# Editing a helical minibinder against a WG repeat-containing protein

The target is a WG repeat-containing protein from Alphaproteobacteria, or possibly one domain of it: MLTFRIPLLVLTALLFTVQGAWAADHCAAVNSQKGWQTLSLPNGKIRKVGYSGKWSVINGLYKPVGPRGYSGKDAKALGPLYGYKFDQSYAFGEMLVRDQAGRIVPFAEFAALAVNARDPAGTYAFRINDKNIALWDNKGTIRVCISMR

The starting design is a minibinder of 93 residues: GVKPLTKAEKEDFRDQMKGLVKKIYKLLEKVEKKQAKGPTDELDDIAAQAMARMAEGIELFRKDFSGLSPAAVQAKLDAIDKKLDALEKRLAQ

Backbone model:
């Protein structure tokens, strides 16, 4: 019992020290039922922008989609509800990013340009392209992770 | 035997449900405007009931109209519509 405790504490400390040295990722779980949700980036350079997960603009009626939102037949099916997009310039269910200057762009554009950003530090916000009154019937989260170097 | 619902019948019911979704959102927008002037338990109940109508409609589509005749589906959609009309009347009072 005592011999296990001493080696375990040493292993725990070593693992904790190694884990503390690699903090390069900044992540946010962007909930489809909420509006703008923030993520602050430190000084540095963005190495990569990734995501995981899917969401739906009406749970049980429309299939879950990634951050590009609905396209093709699914987008046509949502046509009667287009008035309930948050931003009419972008697809229903698309992930929108508000940068530190307050500009709104789709997630795919943000991700494509992020590695070239000269000064990416600051607060960003993420949301689903769905009006606030219609968020309650959504389902799912999309987790965004931004790797810094 | 038993005929499944036709493609045209399912498309019509989907179009009707989209109409009900729009009606629900418009009702919730009206509730939100009145709540901005003073929230009440009556306004909260109207909103909760409108949301319950959404859940009822979605259940038909999750089950792909399982075991229901076209008339039975139509009756369920009509009942949802009537309940939404009643909520609109409550809101107007």
């Amino acid at each position: 019992m005592l011999t296990f405790r001493i080696p375990l504490l040493v292993l725990t400390a070593l693992l904790f020290t190694v884990q503390g040295a690699w903090a390069a990722d900044h992540c946010a779980a962007v909930n489809s039922q909420k509006g703008w949700q923030t993520l602050s980036l430190p000084n540095g350079k963005i190495r990569k922008v990734g995501y995981s997960g899917k969401w739906s603009v009406i749970n049980g009626l429309y299939k879950p989609v990634g951050p590009r939102g609905y396209s093709g037949k699914d987008a046509k099916a949502l046509g009667p509800l287009y008035g309930y997009k948050f931003d009419q310039s972008y697809a229903f269910g698309e992930m929108l990013v508000r940068d530190q200057a307050g500009r709104i762009v789709p997630f795919a554009e943000f991700a494509a340009l992020a590695v070239n950003a000269r000064d990416p530090a600051g607060t960003y916000a993420f949301r689903i392209n769905d009006k606030n009154i219609a968020l309650w019937d959504n389902k799912g989260t999309i987790r965004v992770c931004i790797s810094m170097r | 035997g038993v005929k499944p619902l036709t493609k045209a019948e399912k498309e019509d019911f989907r179009d009707q449900m989209k109409g009900l979704v729009k009606k629900i959102y418009k009702l919730l927008e009206k509730v939100e405007k009145k709540q901005a002037k003073g929230p009440t338990d009556e306004l909260d109940d109207i909103a909760a009931q409108a949301m319950a109508r959404m859940a009822e409609g979605i259940e038909l589509f999750r089950k792909d109209f399982s075991g229901l005749s076209p008339a039975a589906v139509q009756a369920k959609l009509d009942a949802i519509d009537k309940k939404l009309d009643a909520l609109e009347k409550r809101l107007a009072q």

The site on the target combines helical residues, including K73, A77, P80 and L81, with loop residues such as I58, L61, Y62, Y84, I133, A134, W136 and D137. Much of it is nonpolar or aromatic, and the binder faces it with its first and second helices. All structures here are computed, and every effect on binding is predicted by scoring those models rather than measured. Each variant makes one edit to the incumbent, the best design so far.

## E32D

What happens when the binder's E32, on helix 1, shortens to aspartate?

Predicted binding is essentially unchanged, and the starting design remains the incumbent. Both acids rest against the target's I133, so the extra methylene of glutamate seems to add little.

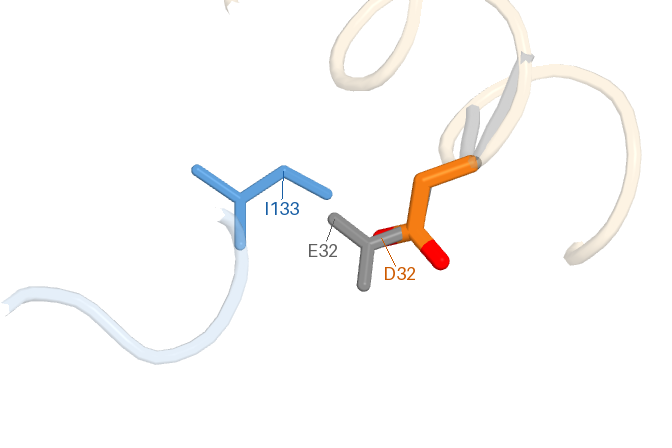
E32D beside the target's I133, with the old side chain in gray, the new one in orange and the target in blue. Only one of the repeated predictions is pictured each time, with dashes for its possible hydrogen bonds; the discussion ignores those that don't recur across predictions.

## Y25L

How does leucine fare in place of the binder's Y25, on helix 1?

The variant is predicted to bind far more weakly and is set aside. Y25 lies against the target's Y84, A134 and D137 and hydrogen-bonds to D137. Leucine has neither ring nor hydroxyl, which may explain the loss, but the variant cannot be placed reliably on the target.

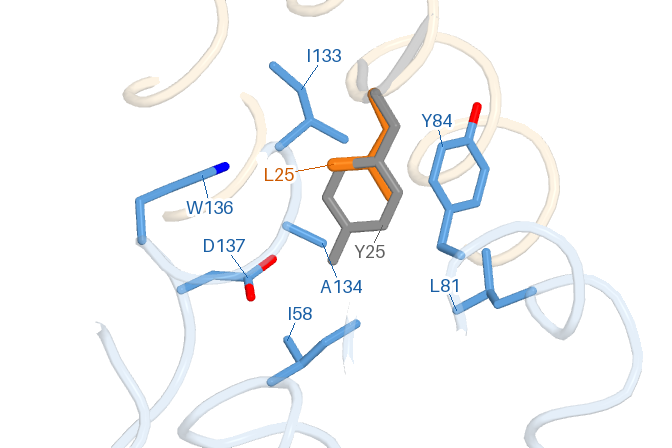
Y25L overlaid on the incumbent's pose, among target residues including Y84, A134 and D137.

## M54Y

What does tyrosine do in place of M54, on the binder's helix 2?

The modelled interaction gets weaker, so M54 stays. Methionine touches the target's W136, while tyrosine also reaches the target's I58 and hydrogen-bonds to its D137. Elsewhere, binder R14 meets target L61. These added contacts do not explain the decline.

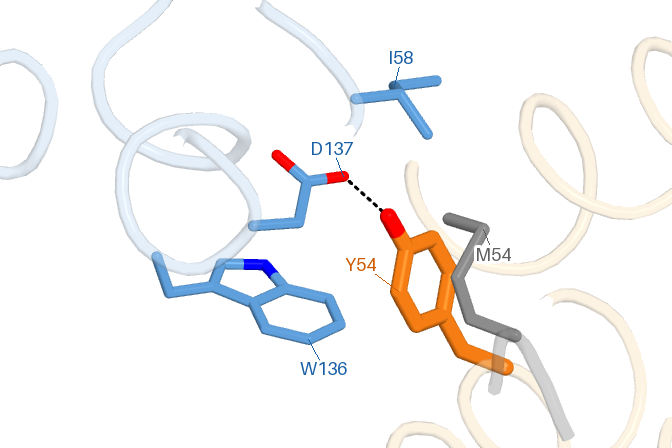
M54Y with the target's I58, W136 and D137.

## E32K

What if the binder's E32 becomes lysine?

Predicted binding is greatly reduced, and the edit is dropped. Glutamate sits against the target's I133, but the variant has no dependable modelled position to compare. Since aspartate is tolerated, the reversal of charge is a plausible cause.

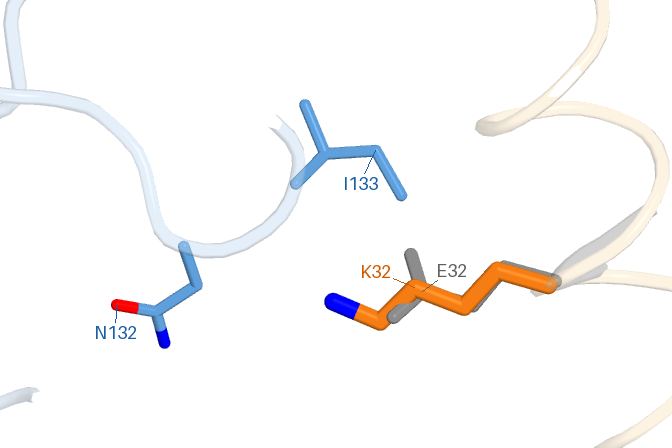
E32K superimposed on the incumbent's pose, near the target's N132 and I133.

## M51I

How does isoleucine compare with M51, on the binder's helix 2?

It is inferior by the score, and the incumbent stands. Both side chains contact the target's W136. Isoleucine is shorter and branches next to the backbone, so it may follow the flat indole ring less easily than flexible methionine.

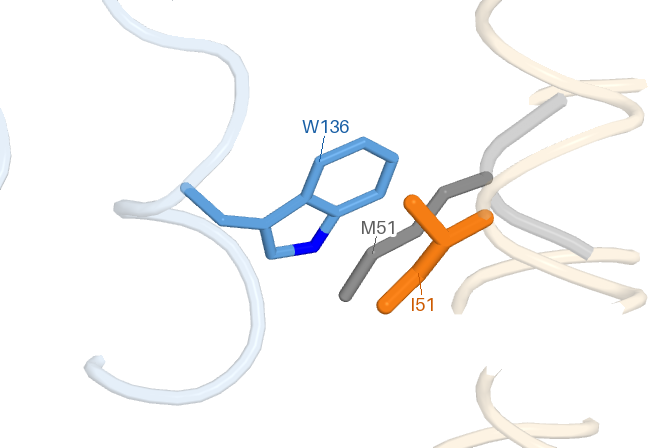
M51I next to the target's W136.

## M51K

What comes of placing lysine at the binder's M51?

This variant is predicted to bind more tightly and becomes the incumbent. Lysine keeps the contact with the target's W136. Like methionine, it offers a long, unbranched chain, and its positive tip may also interact favorably with the aromatic ring.

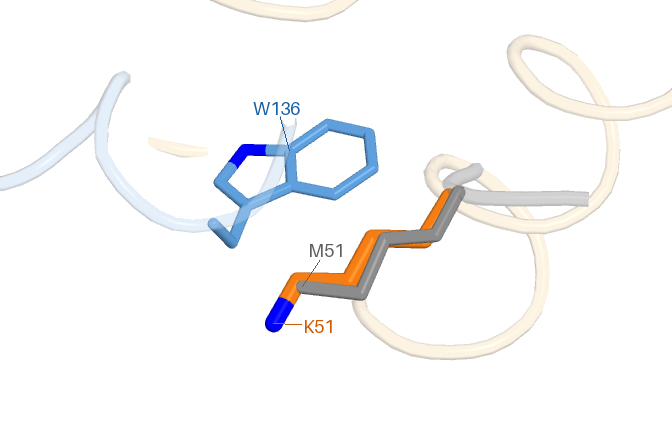
M51K alongside the target's W136.

## Y25L with K51 present

With K51 in the binder, what is the effect of Y25L?

The modelled interaction gets much weaker, so Y25 is retained. Leucine still touches the target's Y84 and A134, but loses tyrosine's contacts with target L81 and D137, including the hydrogen bond. A new contact between binder K18 and target Y62 apparently cannot compensate. Tyrosine's reach, its hydroxyl or both seem important.

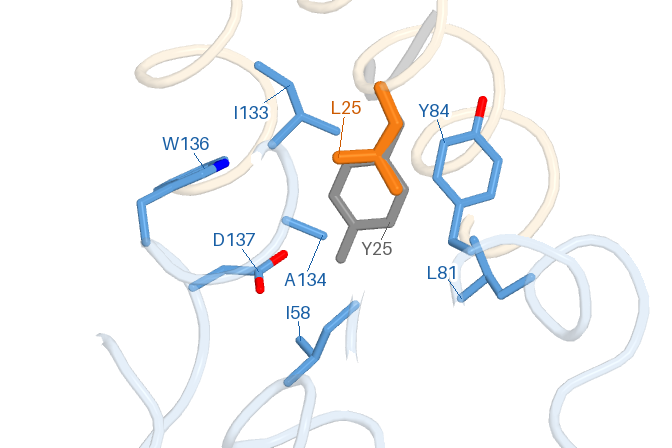
Y25L amid target residues including L81, Y84, A134 and D137.

## M54H

What happens when histidine replaces the binder's M54?

Predicted binding is improved, and H54 joins K51 in the incumbent. Histidine keeps methionine's contact with the target's W136 and adds the neighboring D137. Binder R14 and K22 gain hydrogen bonds to the target backbone at L61 and P80, respectively, while binder V21 loses touch with target I58 and L81. Tyrosine also reaches D137, so histidine's advantage may lie in its smaller ring.

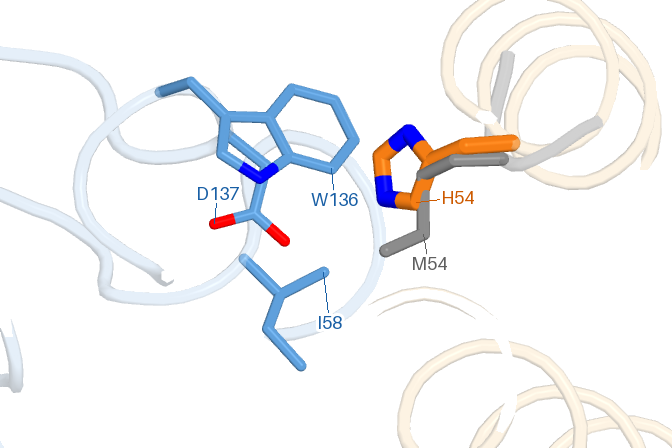
M54H with the target's I58, W136 and D137.

## K18P

How does proline fare in place of K18, on the binder's helix 1?

The variant is superior by the score, and P18 is carried forward. Lysine touches the target's Y62 and A77 and hydrogen-bonds to the A77 backbone, whereas proline nestles against the target's P80 and L81. Binder V21 regains its contacts and binder E11 forms a salt bridge with target K73, although the backbone hydrogen bonds from binder R14 and K22 disappear. A nonpolar residue may suit this greasy patch better than a charged one.

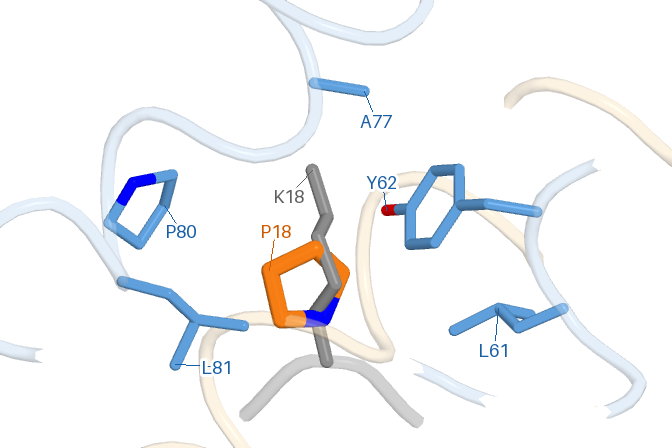
K18P among the target's L61, Y62, A77, P80 and L81.

## P18A

What if the binder's P18 becomes alanine?

Predicted binding is about the same, and P18 stays. Alanine only grazes the target's L61, Y62 and L81, giving up proline's closer fit against target P80 and L81. Binder K7 also comes near the like-charged target K73. The earlier gain may therefore owe more to removing lysine than to proline itself.

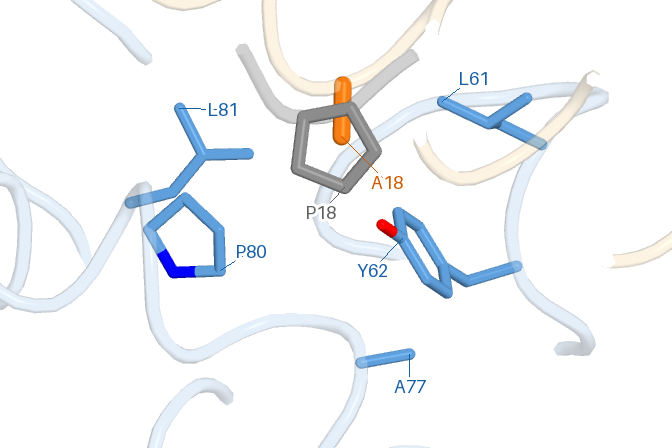
P18A with the target's L61, Y62, A77, P80 and L81.

## D15I

What does isoleucine do at D15, on the binder's helix 1?

The variant is roughly level by the score, leaving the incumbent in place. Aspartate just brushes the target's A77, and isoleucine finds no lasting partner, which suggests a peripheral position. Binder R14 loses its contact with target L61 at no evident cost.

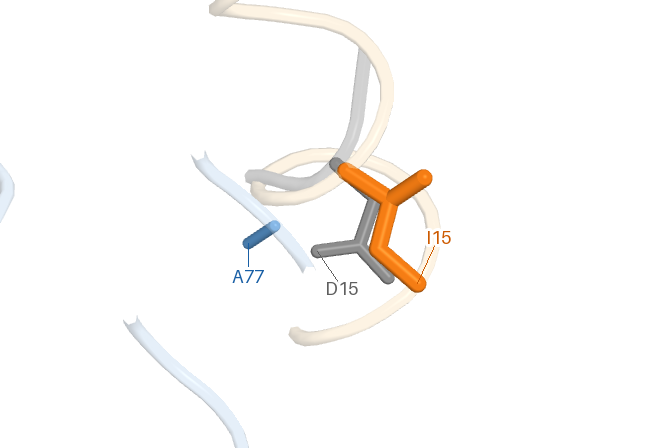
D15I near the target's A77.

## K22D

What follows when K22, on the binder's helix 1, becomes aspartate?

The modelled interaction holds steady, and the edit is not kept. Lysine leans on the target's L81, while the shorter aspartate only skims target P80, L81 and Y84. Binder P18 picks up target Y62. Neither charge appears preferred here.

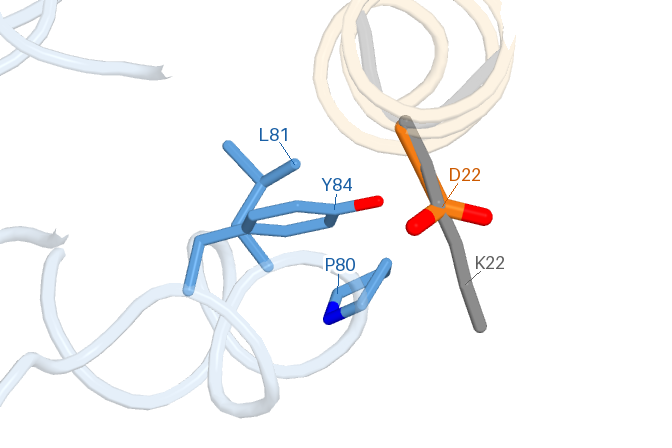
K22D beside the target's P80, L81 and Y84.

## K22L

How does leucine compare with the binder's K22?

It is predicted to bind about equally well, so K22 remains. Leucine keeps the target's L81 and adds its Y84, but binder P18 loses target L81 and binder Y25 loses target W136. These gains and losses may cancel.

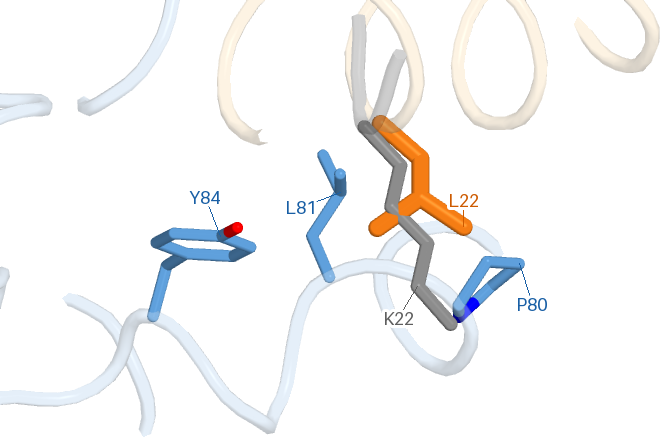
K22L with the target's P80, L81 and Y84.

## E11Y

What is the effect of tyrosine at E11, on the binder's helix 1?

Predicted binding hardly moves, and the incumbent is retained. The salt bridge to target K73 goes, and tyrosine makes no consistent contact. Binder D15 and P18 gain contacts with target Y62, while binder K22 leaves target L81. The salt bridge seems dispensable, perhaps because these shifts offset it.

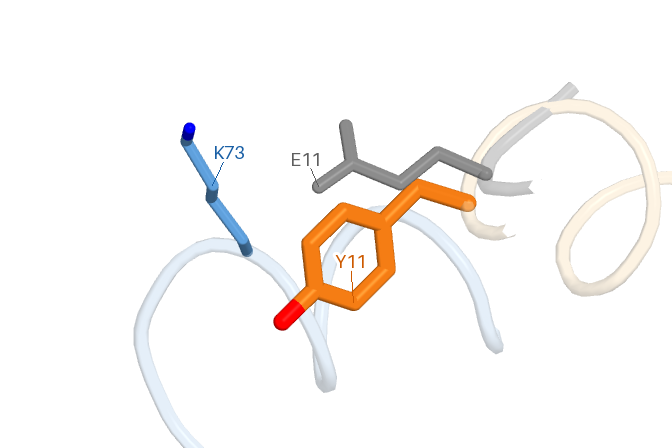
E11Y near the target's K73.

## E32H

What happens with histidine at the binder's E32?

The variant is comparable by the score, and E32 stays. Histidine touches the target's I133, as glutamate does. Because histidine is usually neutral, a negative charge appears unnecessary here.

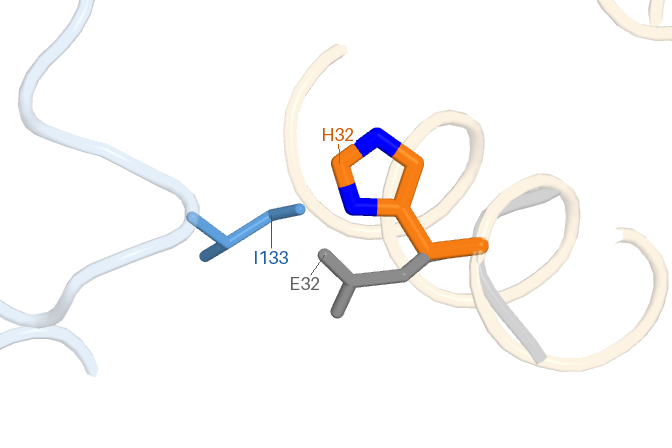
E32H next to the target's I133.

## P18I

How does isoleucine fare in place of the binder's P18?

Predicted binding is much the same, so P18 is kept. Isoleucine preserves the contacts with the target's P80 and L81 and extends to its L61 and Y62. As with alanine, the amount of nonpolar contact here seems to matter little.

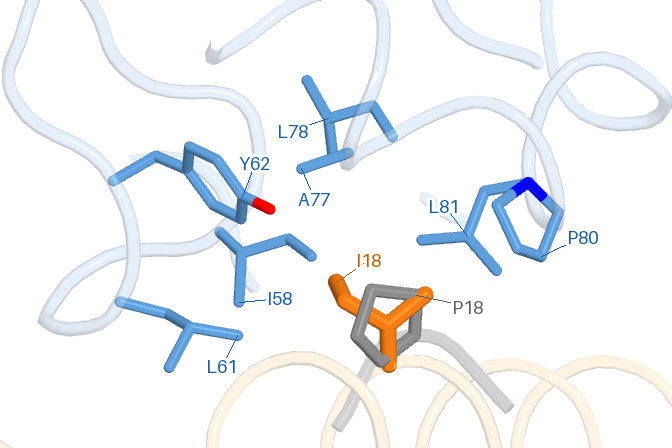
P18I among target residues including L61, Y62, P80 and L81.

## M51K, M54H and K18P together

Which design comes out best?

The last incumbent carries these three edits and is predicted to bind far better than the start: GVKPLTKAEKEDFRDQMPGLVKKIYKLLEKVEKKQAKGPTDELDDIAAQAKARHAEGIELFRKDFSGLSPAAVQAKLDAIDKKLDALEKRLAQ

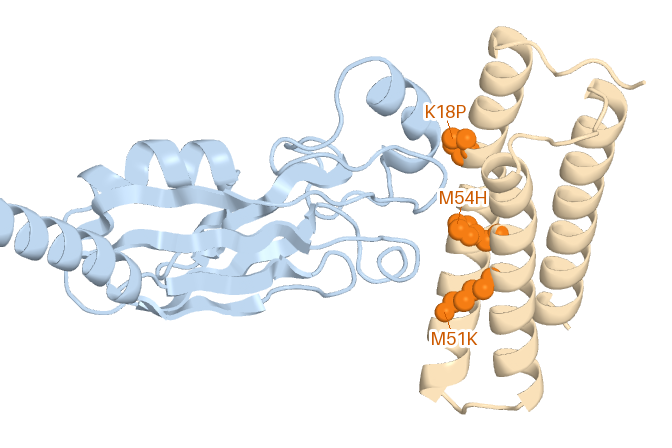
The final complex, with the target in pale blue, the binder in pale orange and the side chains from K18P, M51K and M54H as orange spheres.

## What does this target want from a binder?

The predictions favor an interface built around the binder's Y25, which spans the target's L81, Y84, A134 and W136 and hydrogen-bonds to its D137. On helix 2, they favor a long, unbranched side chain at 51, with lysine the best tried, and a compact polar ring at 54. Both meet the target's W136, and in the final model H54 also hydrogen-bonds to target D137. At binder position 18, nonpolar proline, alanine and isoleucine serve about equally.

The binder's M17, V21, L28, I58 and F61 supply further nonpolar contacts, and its E29 hydrogen-bonds to target Y84, though no variant tests these residues. Binder positions 11, 15 and 22 tolerate the edits tried, and 32 accepts either acid or histidine.

The predictions argue against leucine at binder position 25 and lysine at 32 above all, and also against isoleucine at 51, tyrosine at 54 and lysine at 18. They favor the side chain that suits each spot, which is not always the one that touches the most of the target.